The starting design is a 91-residue minibinder that lies against a bacterial tautomerase using two helices and two loops. Its second helix and the following loop meet the target's C-terminal helix, its third helix reaches across to a loop earlier in the target chain, and its tail touches both regions. All structures and binding outcomes here are predictions from modeled complexes, with nothing measured.

Target sequence: MPIYTCTTAQGTLKAGAKGELAAEITRIHAEINHVPPAYVNVVFSELPQDSVYVGGEPGAPLLISGWARRGHPQEETTRLALELSAAASRITGIPERRILVVIQDSPARSAVEGGQVLPDPGQEKEWLSRHEA

Starting binder: SLPSRVRDMTDEQREALARRVAENVAALKAAGMTNPPRIILRAIKRALAEVGMRYDDLTNEEFALLSRAMADVAIEARRRGEPIDFAGFHF

Modelled complex:
Amino acid sequence: MPIYTCTTAQGTLKAGAKGELAAEITRIHAEINHVPPAYVNVVFSELPQDSVYVGGEPGAPLLISGWARRGHPQEETTRLALELSAAASRITGIPERRILVVIQDSPARSAVEGGQVLPDPGQEKEWLSRHEA
Amino acid sequence: SLPSRVRDMTDEQREALARRVAENVAALKAAGMTNPPRIILRAIKRALAEVGMRYDDLTNEEFALLSRAMADVAIEARRRGEPIDFAGFHF
């Protein structure tokens, strides 16, 4: 259910980095938020170099935008963002000062996956039990 | 013998319980069940019953521990090239 979008200028990521980064984002999120890896979506967006600016100048940042259901403890979200930044730096060679990780949330009722309105974190047991029949 | 509560299990014991869930998912699919949330609910209920536990007695914390173990088993199975399908269901 979480969605991560990794945005770069073309040429920023070396060969194989996308696959390695997608796997590591998936592992870290699944471990911290206690969800199966199949829940984690990772998408890459590579833009023309003249479409990416930092401080008003052409740049080559790695921008990681995450969405998850509202209701996770803030401490977990902060740890997740920190671990993603460090792991992304290790995998890509991009220094963390050029990596931005933002994790946003919204109410679970604003999200539908597999045709189902999503449960809030901590409500999964009761939500699942409604499918008895 | 296993502890009476999921919260008192070791990580390895919870992973063994998660593997029972995976086995029950496969059995329910083979029996013709096609609704993913119902498959996973019944697979969890069966796996718990196999070790003398009831779904209704789980706390939300214990459910989260089991869900974590299912995630860990799925991660390891994928590393081995033998991915586990928890009925295609996601939380």

The first design swaps Y55F, in the loop after binder helix 2. The tyrosine rests against target K125 and hydrogen bonds to its backbone. With Y55F, the binder is predicted to bind about as before, so the parent sequence stays. Phenylalanine keeps the K125 contact without the hydrogen bond, and binder R38 loses its bond to target A133. The hydroxyl seems dispensable.

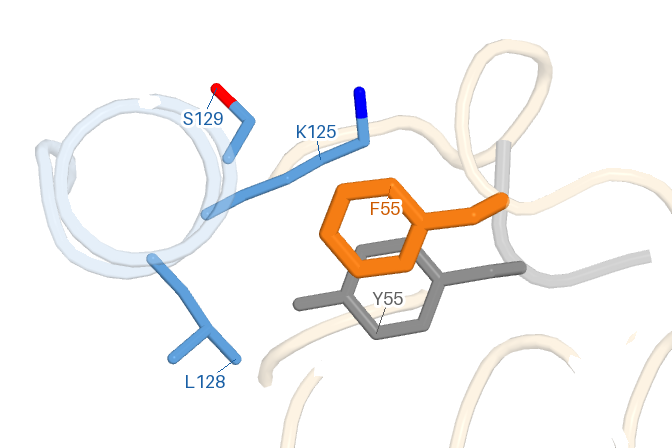
Y55F, with the old side chain in gray, the new one in orange, and target K125, L128 and S129 in blue. Each close-up shows one of several predicted models, with close polar atoms joined by dashes; some don't hold up in repeat predictions, and the text doesn't count them.

R38I+A71W changes two helices. In helix 2, R38 hydrogen bonds to the backbone of target A133; in helix 3, A71 sits against target V35 and P36. This binder is modeled as binding more weakly than the parent sequence. I38 trades the hydrogen bond for contact with target H131, and W71 keeps only P36. Tryptophan may be too bulky there, though either swap could be responsible.

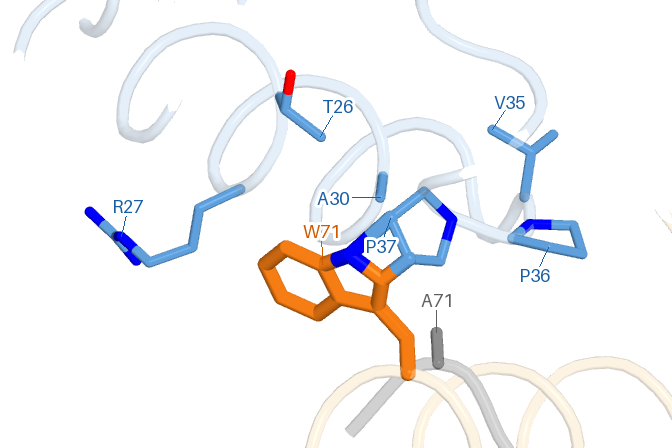
A71W beside target A30, V35, P36 and P37.

Next is I40L+S67T. I40, in helix 2, leans on target L128, while S67, in helix 3, has no lasting contact. After these swaps, predicted affinity is higher, and both enter the parent sequence. L40 still meets L128, T67 stays clear of the target, and binder F89 loses its L128 contact. Leucine might fit better, or threonine might help internally, but the contacts don't settle it.

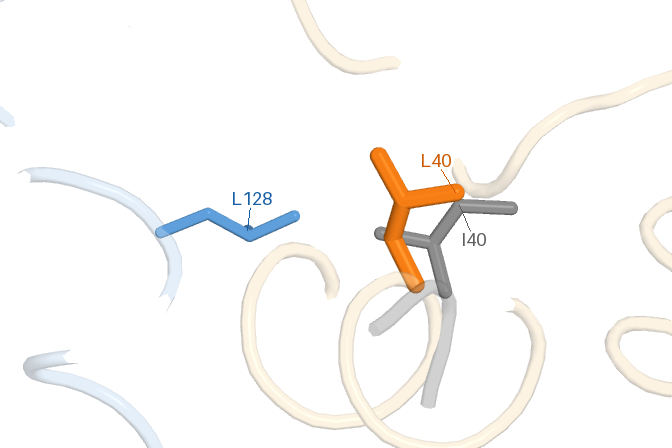
I40L next to target L128.

R7E+I44M pairs a loop arginine that has no steady target partner with a helix 2 isoleucine that grazes target L128. I'd call the pair neutral for predicted binding, and neither swap is kept. E7 remains out of contact and M44 only brushes L128, so both probably matter little to the interface.

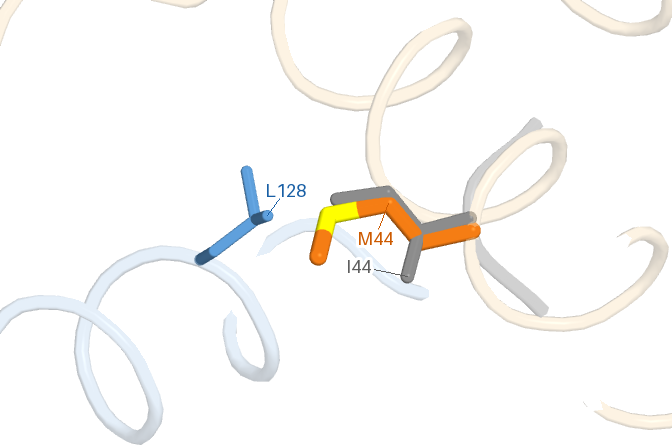
I44M near target L128.

R78K alters a helix 3 residue lying against target P37. The R78K variant shows no real gain or loss in computed binding, and arginine stays. Lysine makes the same contact, plausibly because it also offers a long, flexible hydrocarbon stem ending in a positive charge.

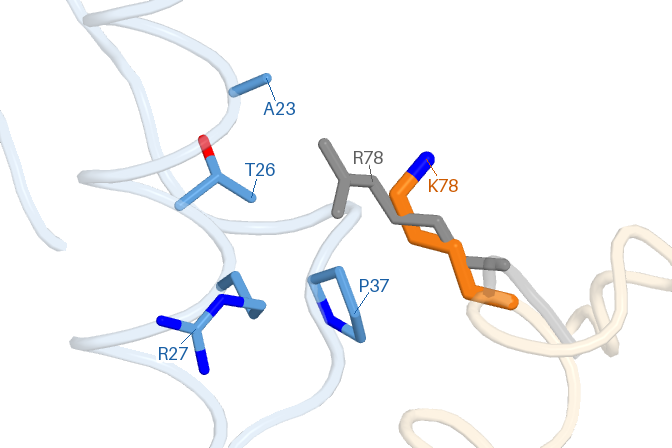
R78K with target A23, T26, R27 and P37.

Y55G removes the whole side chain that touches target K125 and S129 and bonds to the K125 backbone. The binder is now expected to bind far less readily, and it has no reliable placement on the target. Since phenylalanine is tolerated, the ring looks like the important part. Glycine may also let this loop flex too freely.

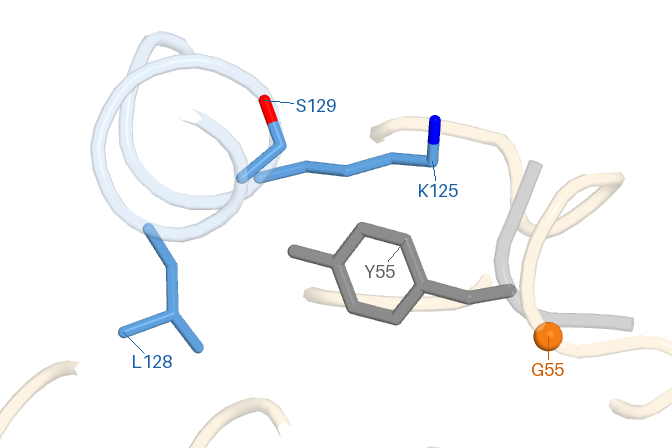
Y55G laid onto the parent's pose, near target K125, L128 and S129.

R68V+D72N changes two helix 3 residues facing target H34: R68 lies against it and forms a hydrogen bond, while D72 only skims it. This binder is predicted to bind much more weakly than the parent sequence, with no dependable docking arrangement. Valine has neither arginine's reach nor its hydrogen bond donors, which makes it my first suspect, but the two swaps aren't separated.

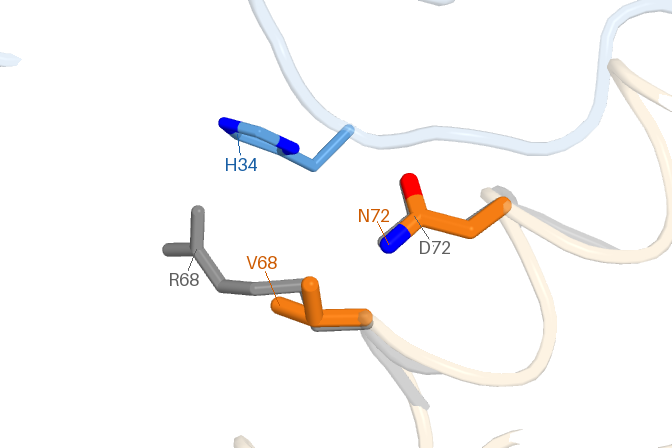
R68V+D72N overlaid on the parent's pose beside target H34.

R78I puts a branched hydrophobic residue where arginine meets target P37. After this swap, computed affinity is much lower. Isoleucine still touches P37, so the contact alone doesn't explain the drop. Given that lysine is tolerated, the position may need length, positive charge or a tip that is comfortable in water.

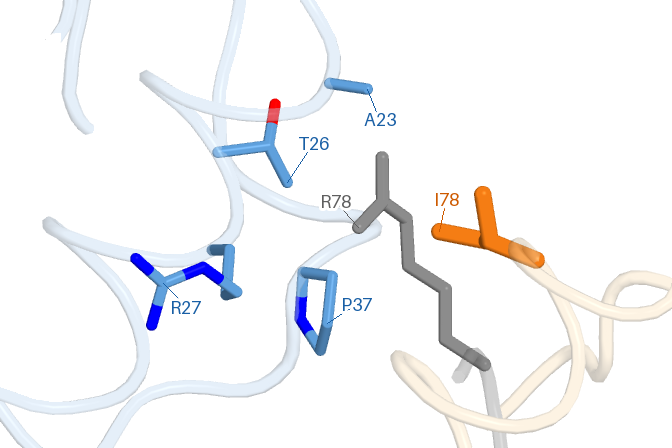
R78I among target A23, T26, R27 and P37.

G88K adds a side chain in the binder's tail, where glycine makes glancing contact with target Y39. I'd rate it neutral for modeled binding, and it isn't carried forward. K88 rests more fully on Y39, and binder H90 picks up target P2. Perhaps the added contact is offset by losing glycine's backbone freedom.

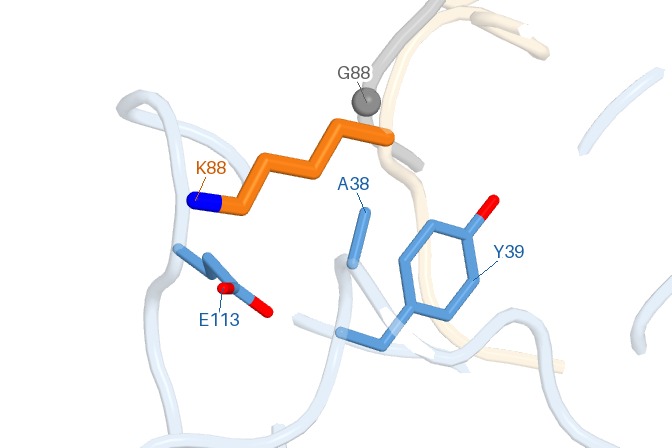
G88K alongside target A38, Y39 and E113.

F63D replaces a helix 3 ring that nestles among target E124, K125 and L128. The F63D variant is one to drop, with far worse predicted binding and no trustworthy bound position. Aspartate probably fails twice over: it cannot cover the leucine and the neighboring side-chain stems, and it brings a negative charge close to E124.

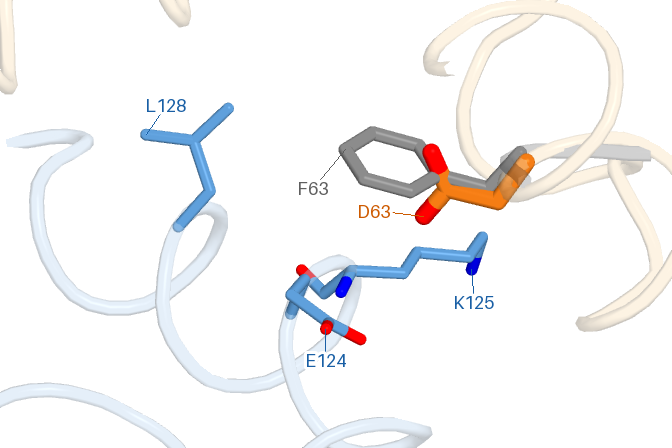
F63D superimposed on the parent's pose, with target E124, K125 and L128.

L41Y enlarges a helix 2 residue touching target L128, S129 and E132. The binder is expected to bind much as before, so leucine stays. Tyrosine keeps those partners and adds a hydrogen bond to E132, while binder R38 gains contact with target H131. A bond to a surface glutamate may earn little because it replaces bonds to water.

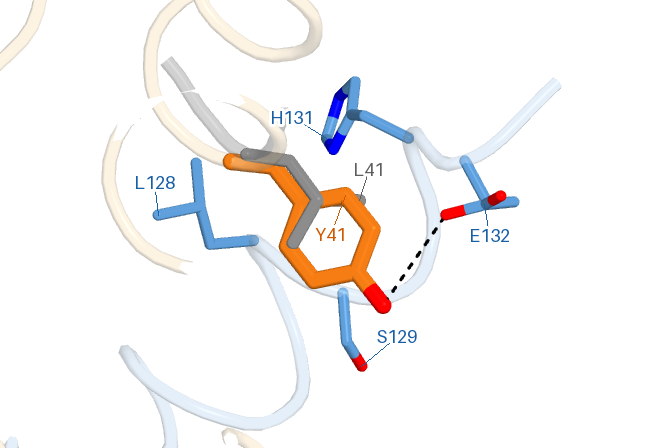
L41Y against target L128, S129, H131 and E132.

P37V changes the binder's own P37, early in helix 2, which fits against target Q116, W127 and H131. This binder is computed to bind more weakly than the parent sequence. Valine retains W127 and H131 but loses Q116. Proline's compact ring may suit this corner better, and its rigid backbone may help start the helix.

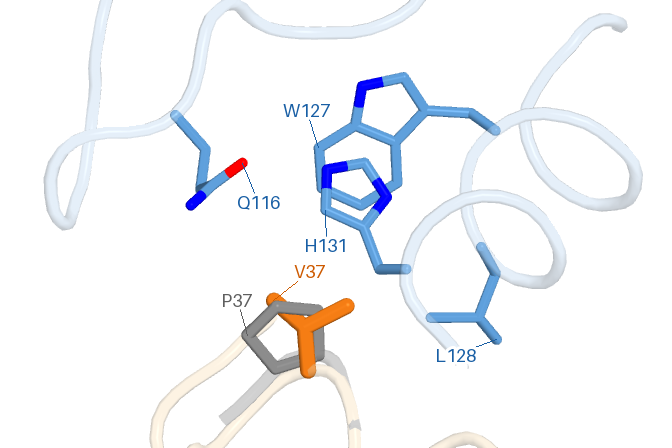
Binder P37V with target Q116, W127, L128 and H131.

A71G deletes the methyl group tucked against target H34, V35 and P36. After the swap, predicted affinity is lower. Glycine only brushes target P36 and A38. Elsewhere, binder P37, R68 and A74 lose their packing against target W127, H34 and P36, respectively. Those scattered losses suggest the alanine helps seat the whole binder, by filling space or steadying helix 3.

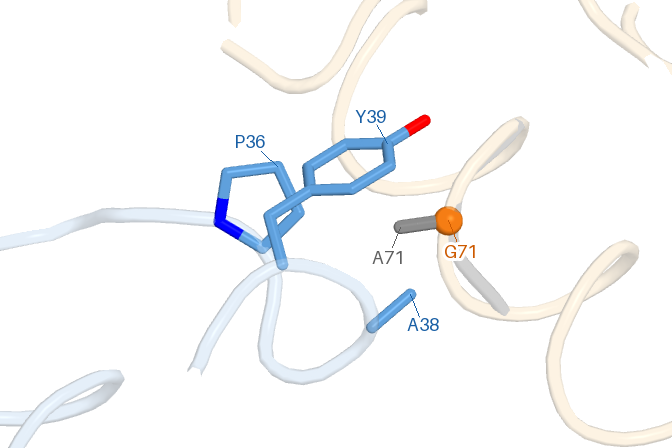
A71G, with the old binder laid onto the new pose, near target P36, A38 and Y39.

L40F+L41I changes adjacent helix 2 leucines. Both touch target L128, and L41 also reaches S129 and E132. I'd call this pair a loser for predicted binding. The new residues keep the same partners, while binder R38 shifts its packing from target A133 to E132, bonding to that backbone, and binder K45 also settles against E132. The contacts offer no clear cause; a bulky ring or a beta-branched residue might fit this helix face less well.

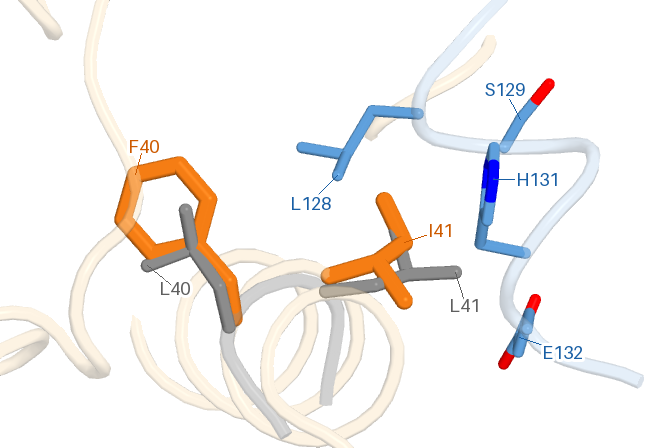
L40F+L41I facing target L128, S129, H131 and E132.

N35E sits in the loop just before helix 2, where asparagine makes faint contact with target H131. The N35E variant is a discard: modeled binding is far worse, and no convincing complex emerges. So slight a contact can't account for that. Asparagine often caps helices or supports tight turns, so the damage may be to the binder's own shape.

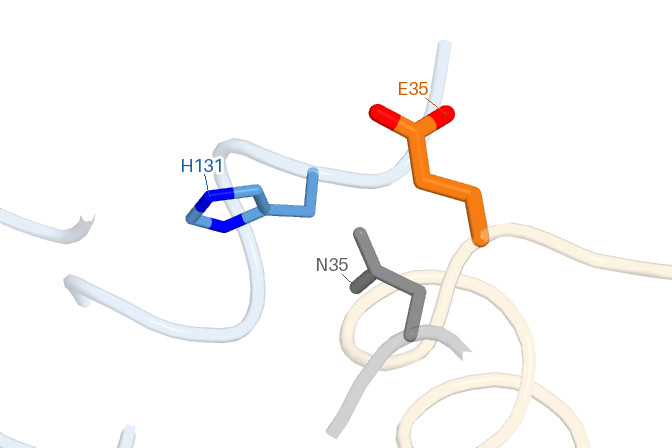
N35E close to target H131.

R68K+F89L makes two conservative swaps. R68 hydrogen bonds to target H34, and F89, in the tail, lies against target Q116, L118 and W127. This binder is predicted to bind far more weakly than the parent sequence. Lysine touches H34 without the hydrogen bond, and leucine merely grazes target Y39 and W127. Either loss could matter, and their shares are unknown.

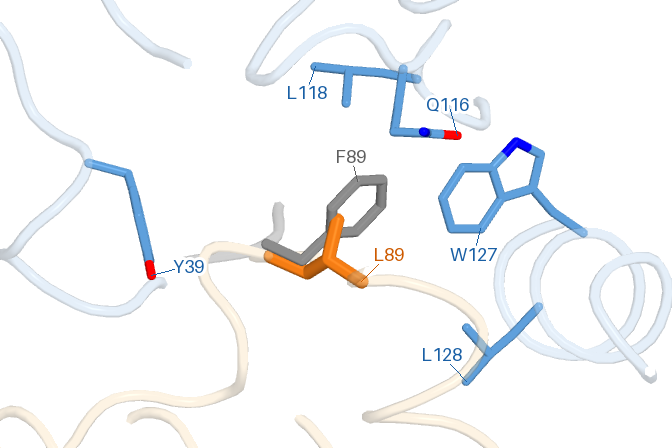
F89L with target Y39, Q116, L118, W127 and L128.

R78L returns to the arginine resting on target P37. After this swap, expected affinity is much lower, and leucine holds no lasting target contact. Leucine is a good helix former, so beta branching can't explain both this result and R78I. The simpler inference is that a long, positively charged side chain suits this site and shorter, greasy ones don't.

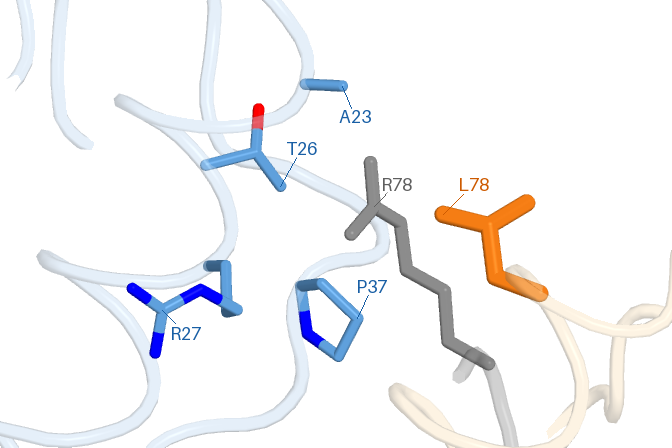
R78L near target A23, T26, R27 and P37.

A87P changes a tail alanine with no steady contact of its own. I'd call it a big winner for predicted binding, and it joins the parent sequence. The proline only brushes target Y39, but its neighbors rearrange. Binder F89 leaves target W127 for P36 and Y39, binder H90 takes up W127, and binder P37 lets go of it. Proline likely restricts the tail to a shape that presents these rings well.

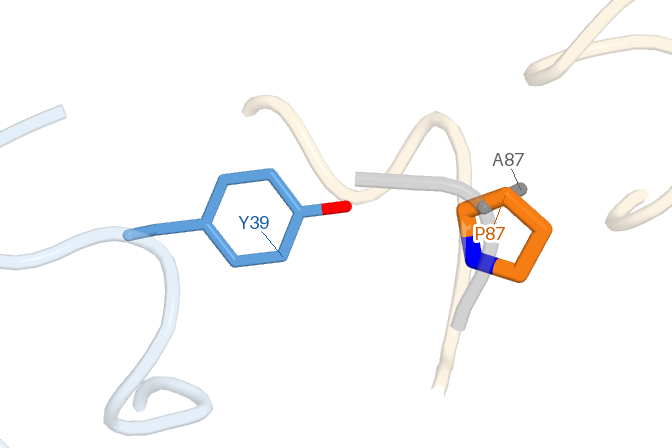
A87P beside target Y39.

F89P+H90F acts on that rearranged tail. F89 contacts target P36 and Y39 and makes a backbone hydrogen bond to Y39, while H90 bonds to target E113 and touches Q116, L118 and W127. The variant is set aside, with worse predicted binding. The positions essentially trade partners: P89 takes E113, Q116, L118 and W127, and F90 takes P36 and Y39. Binder P37 also regains target W127 and loses Q116. Both hydrogen bonds disappear, a plausible cost, though neither swap is isolated.

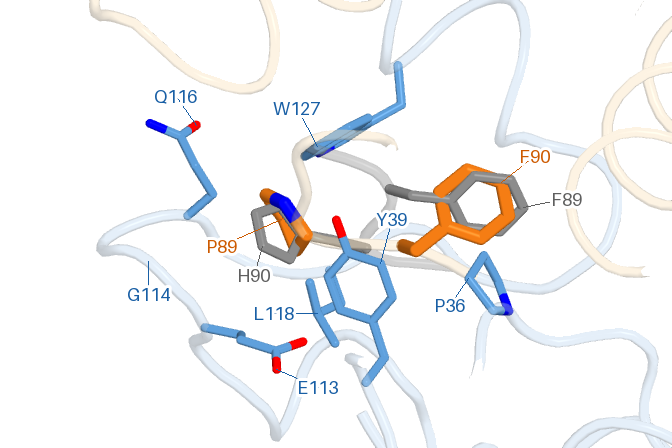
F89P+H90F among target P36, Y39, E113, Q116, L118 and W127.

The best design overall carries I40L+S67T+A87P. It is predicted to bind far better than the start, and its interface is modeled with confidence.

Final binder: SLPSRVRDMTDEQREALARRVAENVAALKAAGMTNPPRILLRAIKRALAEVGMRYDDLTNEEFALLTRAMADVAIEARRRGEPIDFPGFHF

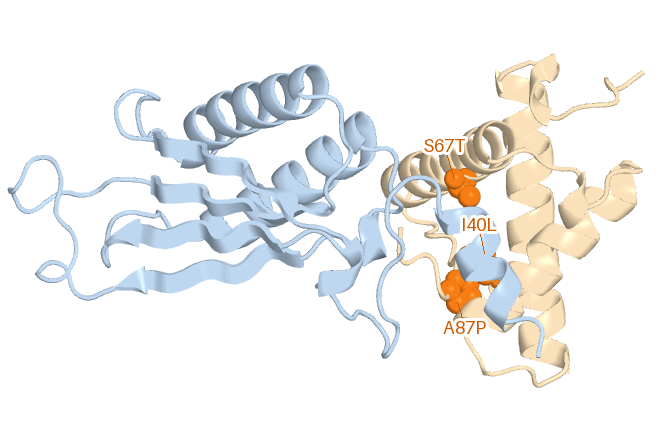
The whole final complex, with the target in pale blue, the binder in pale orange, and the I40L, S67T and A87P side chains as orange spheres.

For this target, the predictions favor hydrophobic cover over the C-terminal helix, especially L128 and the stem of K125. On the binder, that means leucines at 40 and 41 (tyrosine also serves at 41), an aromatic ring at 55 and phenylalanine at 63. Binder R42 and K45 border this patch with salt bridges to target E132, though neither is varied. At the start of helix 2, the predictions favor keeping binder N35 and P37.

Along binder helix 3, they favor arginine at 68 to hydrogen bond with target H34, although that rests on paired swaps, alanine at 71 against target H34 and V35, and arginine or lysine at 78 beside target P37. In the tail, they favor proline at 87, which appears to line up the backbone for hydrogen bonds with target Y39, put binder F89 on target P36 and Y39, and place binder H90 between target E113 and W127.

The swaps to avoid, by the same predictions, are glycine at binder 55 or 71, an acidic residue at 35 or 63, isoleucine or leucine at 78, and tail changes that give up its hydrogen bonds. Extra contact, as with Y41 or K88 on the binder, is not enough by itself to raise predicted affinity.